The starting design is a 72-residue helical minibinder that lies against a bacterial SCP2 domain-containing protein. All structures and binding changes here are a computational model's predictions, not observations.

Target: MKFSLLLFLIGAKLRLTGLASGEFRKLLRRERFILVIGTADGSRARTFRVGNGWARSRRGADPRADTELVWCDPETAACIMLSKNELDVYSAIGSSKLRILGNFKYAMWFMRLAG

Starting design: DVYEFFQNILKKIEKLSKEEAKVRLEDVLNVVQGYKKFLEIHMKEPNPDDIEEIISLEKIEEEIKSLLEELS

The predicted pose of the binder on its target:
Amino acid sequence: MKFSLLLFLIGAKLRLTGLASGEFRKLLRRERFILVIGTADGSRARTFRVGNGWARSRRGADPRADTELVWCDPETAACIMLSKNELDVYSAIGSSKLRILGNFKYAMWFMRLAG
Amino acid sequence: DVYEFFQNILKKIEKLSKEEAKVRLEDVLNVVQGYKKFLEIHMKEPNPDDIEEIISLEKIEEEIKSLLEELS
């Protein structure tokens, strides 16, 4: 429950920031990609679409995603996302609690946008 | 720019205690090495952008290793 809510809130944050900031929309025009954030067992996922100056999201995994961020479990993911410390996210990747599948470039960009 | 991205992370780590900075640097080193490995494995044709990213990652990797040496 917390995991899915946090993913929804990330999508909402990105959309609201895009409405409020022309500079943020300019960053969103530089890349075009589909990114999924989910769990290792595949039970929970959200798809984020970045492009044309906007970021949108919806529940579920898009099989055509360019990049997937796969958390080892939803409880670990929620704990780290709630810490609001971006170094905890990089530590999660470095310790394999968060795995990046596909294009690393888009994963790095998304984490910068969402942070 | 990959170099600037990781450089900014290293600057945030520099503000931490010696013990915490060491842990964070080791974790970021793993991220940098994983990204470099991804580019090396999936780079089938020479691409100036991918080559530039590998060079940037190698620079960051050396900086992290130097910082870890200094902290040891």

Residues numbered above 72 belong to the target; all others, and all mutations, belong to the binder. From helix 1, F5 rests on target Y90, M108 and R112, I9 on Y90 and I13 on L87, while K12 forms a salt bridge with E86. On helix 2, R24 pairs with D88, R24 and D27 hydrogen-bond to S91, and N30 bonds to the G94 backbone. Further along, V31 touches I93, and Y35 and F38 meet around F104. This design is the first running best.

## Design 1

Problem: What does R24W do?

Solution: The modelled interaction gets much weaker, with no reliable pose. Tryptophan cannot reproduce arginine's salt bridge to target D88 and is unlikely to keep its hydrogen bonds to S91 and the L87 backbone, which probably explains the loss.

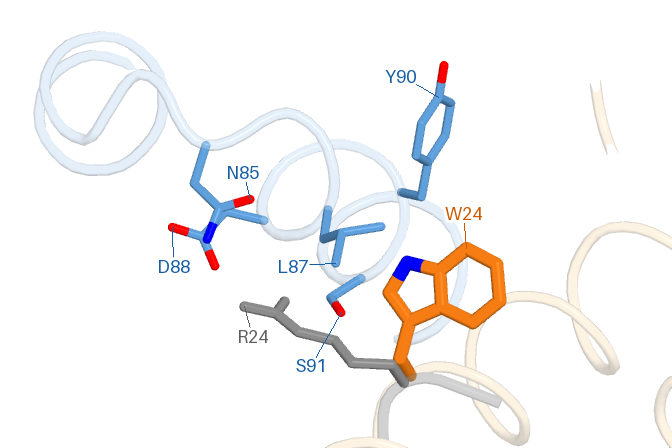
R24W overlaid on the earlier pose near L87, D88 and S91, with the old side chain gray, the new one orange and target residues blue. Dashes in these pictures mark polar contacts in a single prediction; some don't hold up in repeat predictions, and the text doesn't count them.

## Design 2

Problem: How does F5Y+V28R+Y35M+F38E fare?

Solution: It is predicted to be strongly deleterious, and its placement is uncertain. Charges replace V28, beside target Y90, and F38, against F104. Either could disrupt nonpolar packing, though neither is isolated.

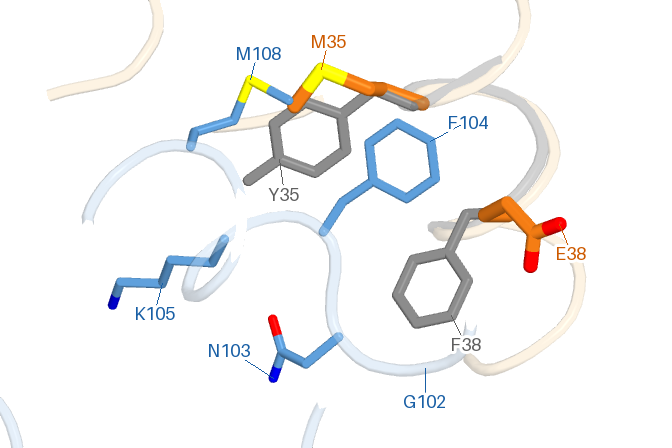
F38E and Y35M overlaid on the earlier pose near F104, K105 and M108.

## Design 3

Problem: What about F5Y alone?

Solution: The mutation is predicted to be neutral. Tyrosine hydrogen-bonds to target Y90 and still touches R112, but leaves M108. V31 gains Y90 while N30 loses G94, so the changes may cancel.

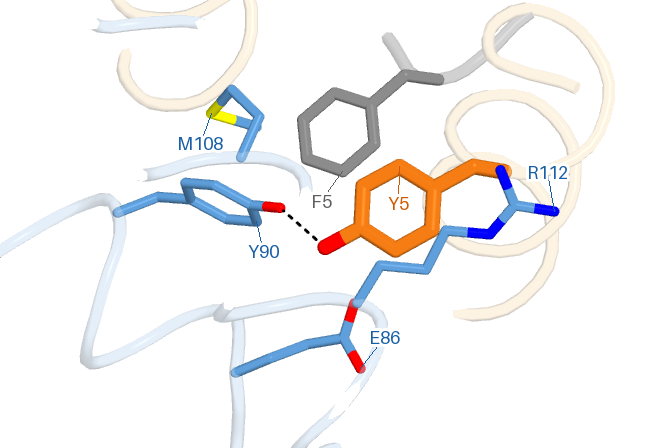
F5Y with Y90, M108 and R112.

## Design 4

Problem: What follows from Y35G?

Solution: The modelled interaction weakens, leaving no dependable pose. Glycine removes the ring that covers target F104, K105 and M108, and may also loosen helix 2.

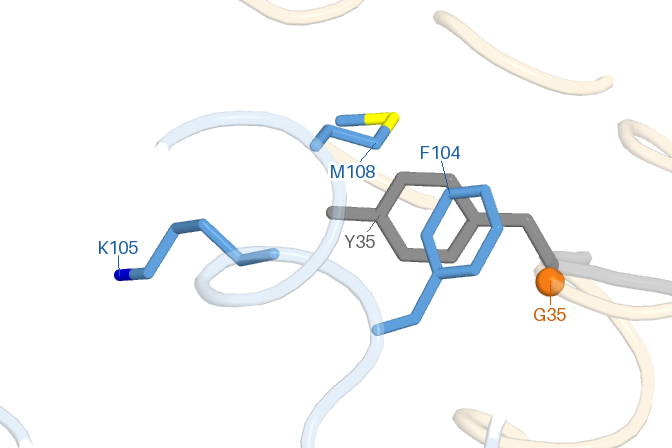
Y35G with F104, K105 and M108.

## Design 5

Problem: What is the effect of F5Y+D27E+Y35W+E53D?

Solution: A much weaker interaction is predicted, without a settled pose. Tryptophan might crowd target F104 and M108, but the changes near S91 (D27E) and K105 (E53D) prevent a firm attribution.

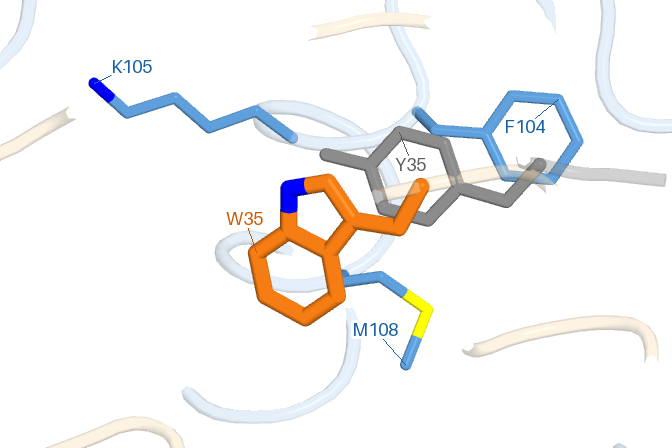
Y35W with F104, K105 and M108.

## Design 6

Problem: How does N8V+L16V+R24K+D27P compare?

Solution: The set is predicted to be highly deleterious, and no clear pose emerges. Lysine keeps the charge but has less hydrogen-bonding reach than R24. Proline removes the D27 group that bonds to target S91 and may distort helix 2.

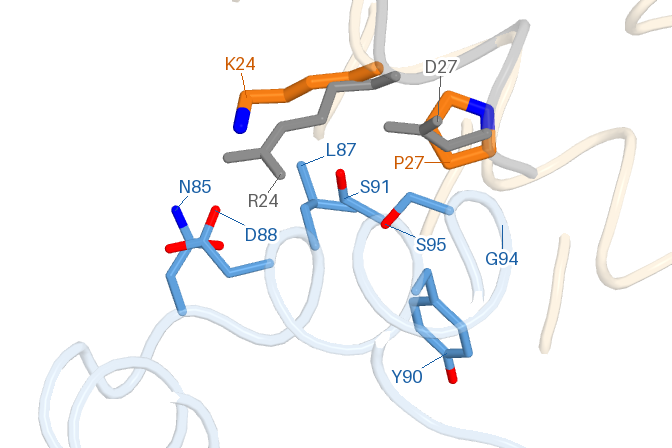
R24K and D27P with L87, D88 and S91.

## Design 7

Problem: Does N8E matter?

Solution: The modelled interaction is essentially unchanged. Neither side chain at this helix 1 position makes a lasting target contact. Elsewhere, F38 slips off F104 at no evident cost.

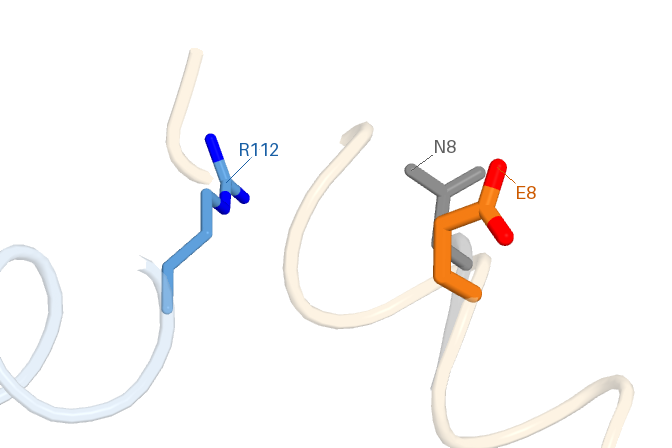
N8E with R112.

## Design 8

Problem: What does L16F+V28T+V31Y+F38Y do?

Solution: The modelled interaction gets weaker and the pose becomes uncertain. V31 fits against target I93, where tyrosine may be too bulky, although the changes near L87, Y90 and F104 could also contribute.

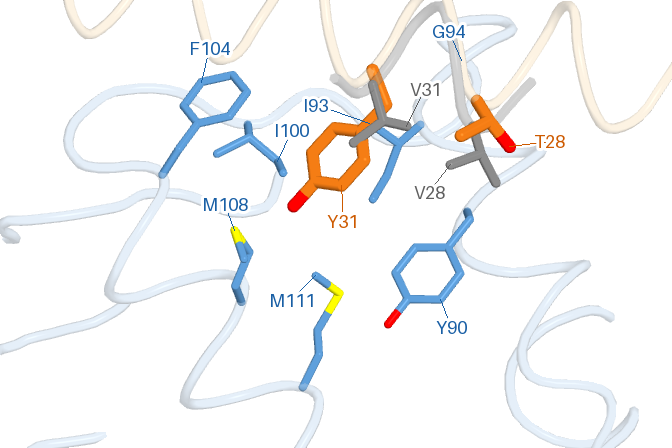
V31Y and V28T with Y90, I93 and F104.

## Design 9

Problem: How does R24K+D27T+G34L+E53W fare?

Solution: It is predicted to be strongly deleterious, with no trustworthy pose. Both binder partners of target S91 change, plausibly upsetting that polar network. The added bulk near F104 and K105 cannot be judged separately.

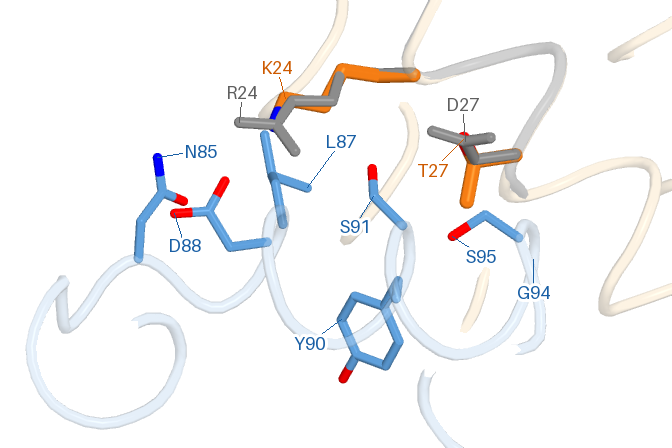
R24K and D27T overlaid on the earlier pose near L87, D88 and S91.

## Design 10

Problem: What follows from V31Q+F38Q+D50E+S66G?

Solution: A weaker interaction is predicted, and the binder has no definite placement. Polar glutamines replace the hydrophobic groups on target I93 and F104, a likelier cause than the mutations at D50 and S66, which lack stable contacts.

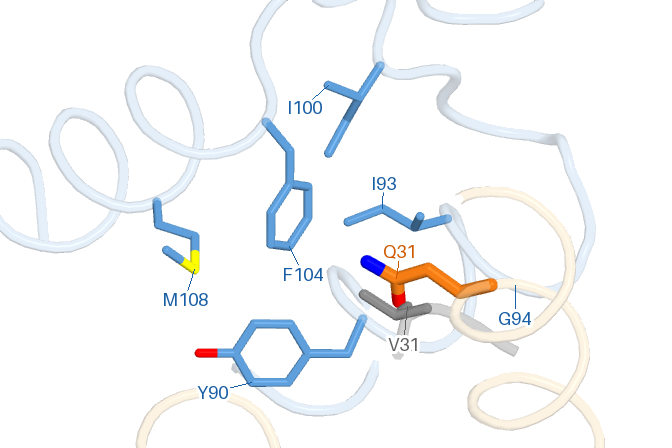
V31Q with Y90, I93 and F104.

## Design 11

Problem: What is the effect of F6L?

Solution: This mutation is predicted to be deleterious, leaving the pose unresolved. F6 only grazes target M108, so its contacts do not explain the result. The ring may support the binder's own fold.

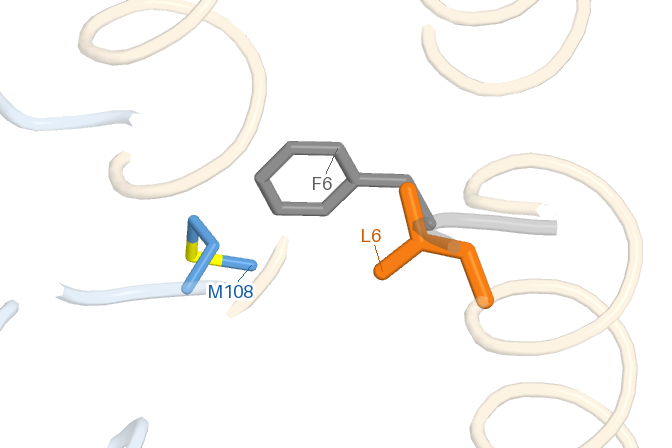
F6L with M108.

## Design 12

Problem: What about Y35M alone?

Solution: The prediction is neutral. Methionine keeps target F104 and M108 but loses K105, while L39 reaches F104 and E53 forms a salt bridge with K105. A flexible hydrophobic side chain apparently serves here, where glycine does not.

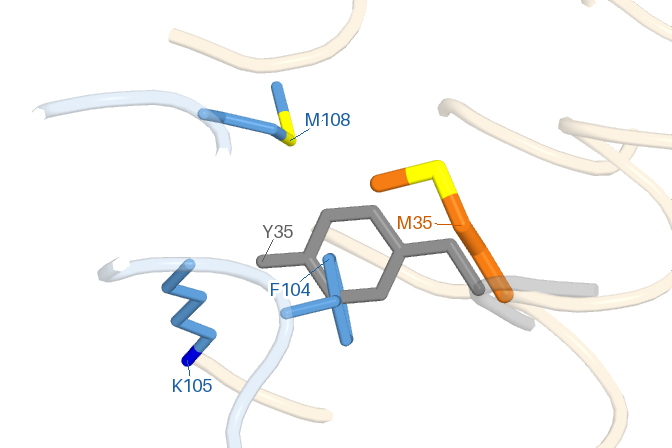
Y35M with F104, K105 and M108.

## Design 13

Problem: What does F5E do?

Solution: The modelled interaction gets much stronger, and this becomes the running best. Glutamate gives up packing on target Y90 and M108 but forms a salt bridge with R112. F6 now meets Y90, I9 reaches E86 and K12 touches L87. Since tyrosine is neutral here, the complementary charge probably matters, perhaps helped by this repacking.

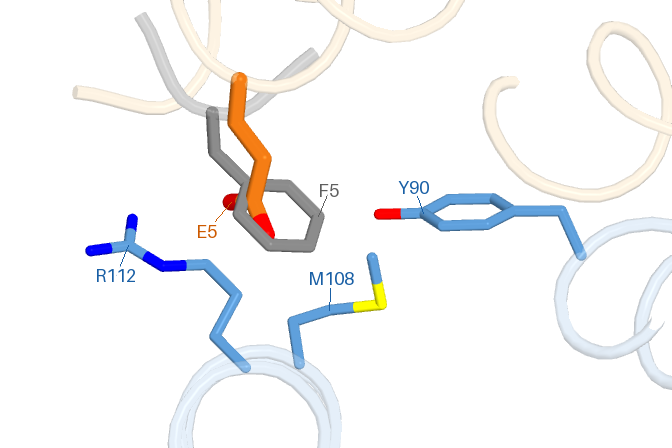
F5E with Y90, M108 and R112.

## Design 14

Problem: With E5 in place, how does I9V+R24N+D27E+Y35F fare?

Solution: The set is predicted to be highly deleterious, with no reliable pose. Short, uncharged asparagine cannot preserve the salt bridge to target D88, and valine offers less surface to E86, L87 and Y90. Either may contribute.

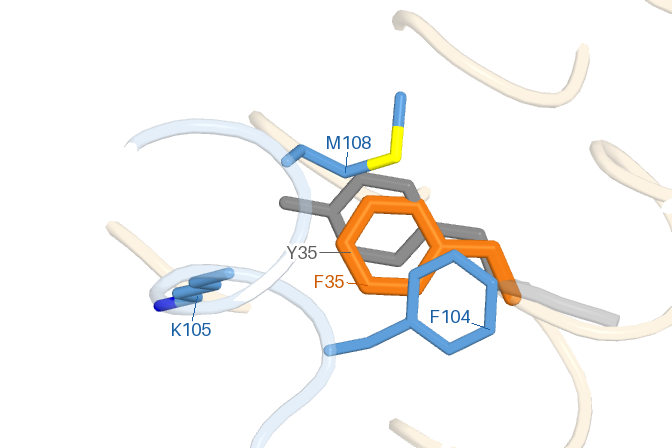
Y35F overlaid on the earlier pose near F104, K105 and M108.

## Design 15

Problem: How does R24K+D27A+F38Y+L39I compare?

Solution: The modelled interaction becomes far weaker and the pose is unclear. Alanine cannot hydrogen-bond to target S91 through its side chain, and lysine may replace R24 poorly. Every R24K design so far also changes D27, so their effects remain entangled.

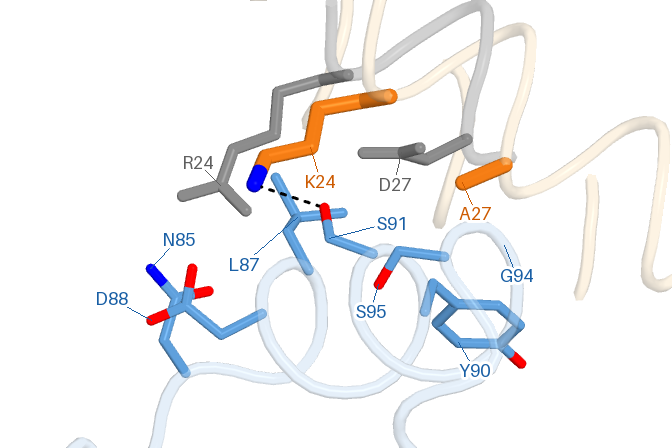
R24K and D27A with L87, D88 and S91.

## Design 16

Problem: What follows from N30E?

Solution: It is predicted to be strongly deleterious. Glutamate still touches target G94 but loses the backbone hydrogen bond, and K12 leaves L87. Design 3 loses that bond harmlessly, so placing a charge against the backbone may be the larger problem.

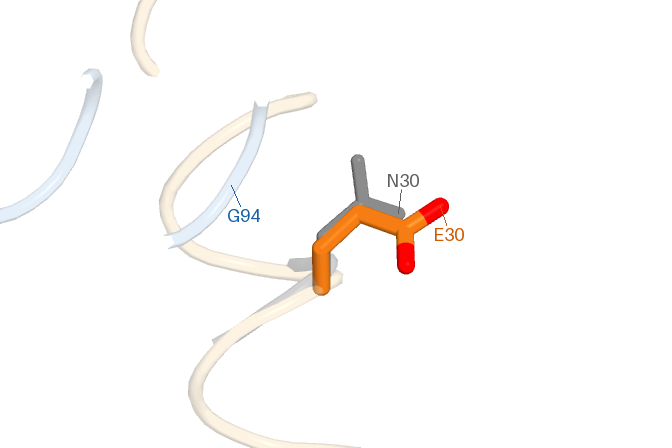
N30E with G94.

## Design 17

Problem: What is the effect of I9V+M43V+D50T+E53D?

Solution: The modelled interaction weakens sharply. Valine at position 9 keeps target Y90 but loses E86 and L87. On helix 3, T50 drops the salt bridge that D50 makes with K105 in the running best, while D53 retains its own. Both losses are plausible causes; position 43 stays clear of the target.

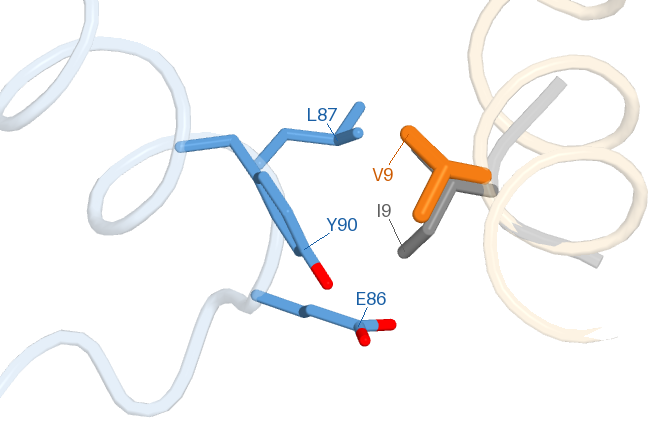
I9V with E86, L87 and Y90.

## Design 18

Problem: What does F38W do?

Solution: The mutation is predicted to be beneficial and joins E5 in the running best. Tryptophan keeps target N103 and F104, extends to K105 and hydrogen-bonds to the G102 backbone, which phenylalanine cannot do. These gains appear to outweigh the lost R24 bond to L87 and E53 bridge to K105.

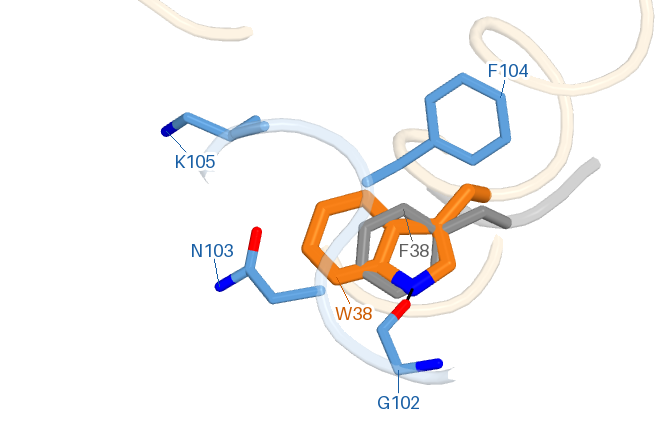
F38W with G102, N103, F104 and K105.

## Design 19

Problem: With E5 and W38 in place, how does D27E+G34L+E52R+E53D fare?

Solution: The modelled interaction gets stronger, and all four mutations are kept. E27 preserves the hydrogen bond to target S91 and extends to S95, while L34 packs against F104, which glycine only skims. R52 makes no lasting contact, D53 just brushes K105, and F6 leaves M108. No mutation can take sole credit, and D27E, G34L and E53D all appear in earlier unfavorable sets, so context matters.

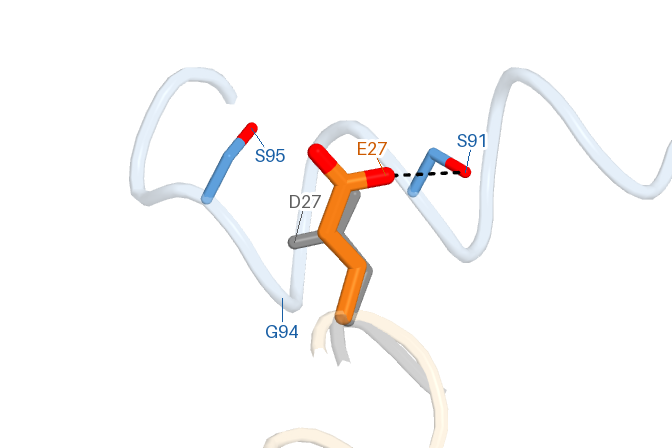
D27E with S91, G94 and S95.

## What the predictions favor

The overall best is design 19, which carries F5E+D27E+G34L+F38W+E52R+E53D. Its interface is confidently modelled, and its predicted interaction is much stronger than the starting design's.

Final design: DVYEEFQNILKKIEKLSKEEAKVRLEEVLNVVQLYKKWLEIHMKEPNPDDIRDIISLEKIEEEIKSLLEELS

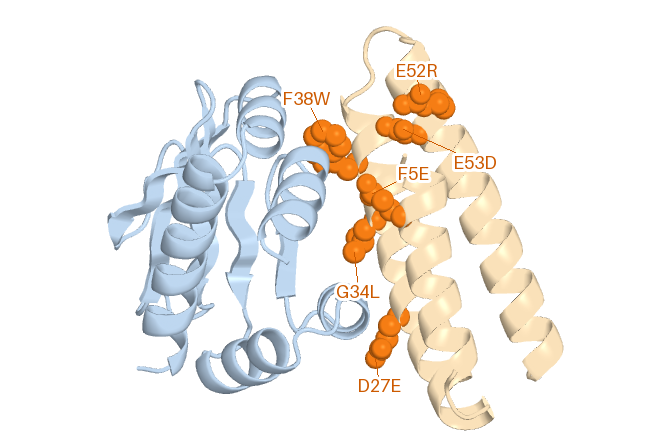
The final complex, with the target pale blue, the binder pale orange and side chains that differ from the start as orange spheres.

The predictions favor opposite charges for the target's charged residues: glutamate at binder position 5 for R112, arginine at 24 for D88 and, less certainly, aspartate at 50 for K105. Target S91 is served by R24 and an acidic side chain at 27, and the G94 backbone by uncharged N30.

Between these polar contacts, the favored packing is hydrophobic, with F6, I9, I13 and V31 covering target L87, Y90 and I93. Around F104, the model prefers tryptophan at 38, which also bonds to G102, accepts tyrosine or methionine at 35, and accommodates leucine at 34.

The single mutations argue against R24W, N30E, Y35G and F6L. The combined ones suggest, with less certainty, avoiding other replacements of R24, a smaller residue at 9, and polar replacements such as glutamine at 31 or 38.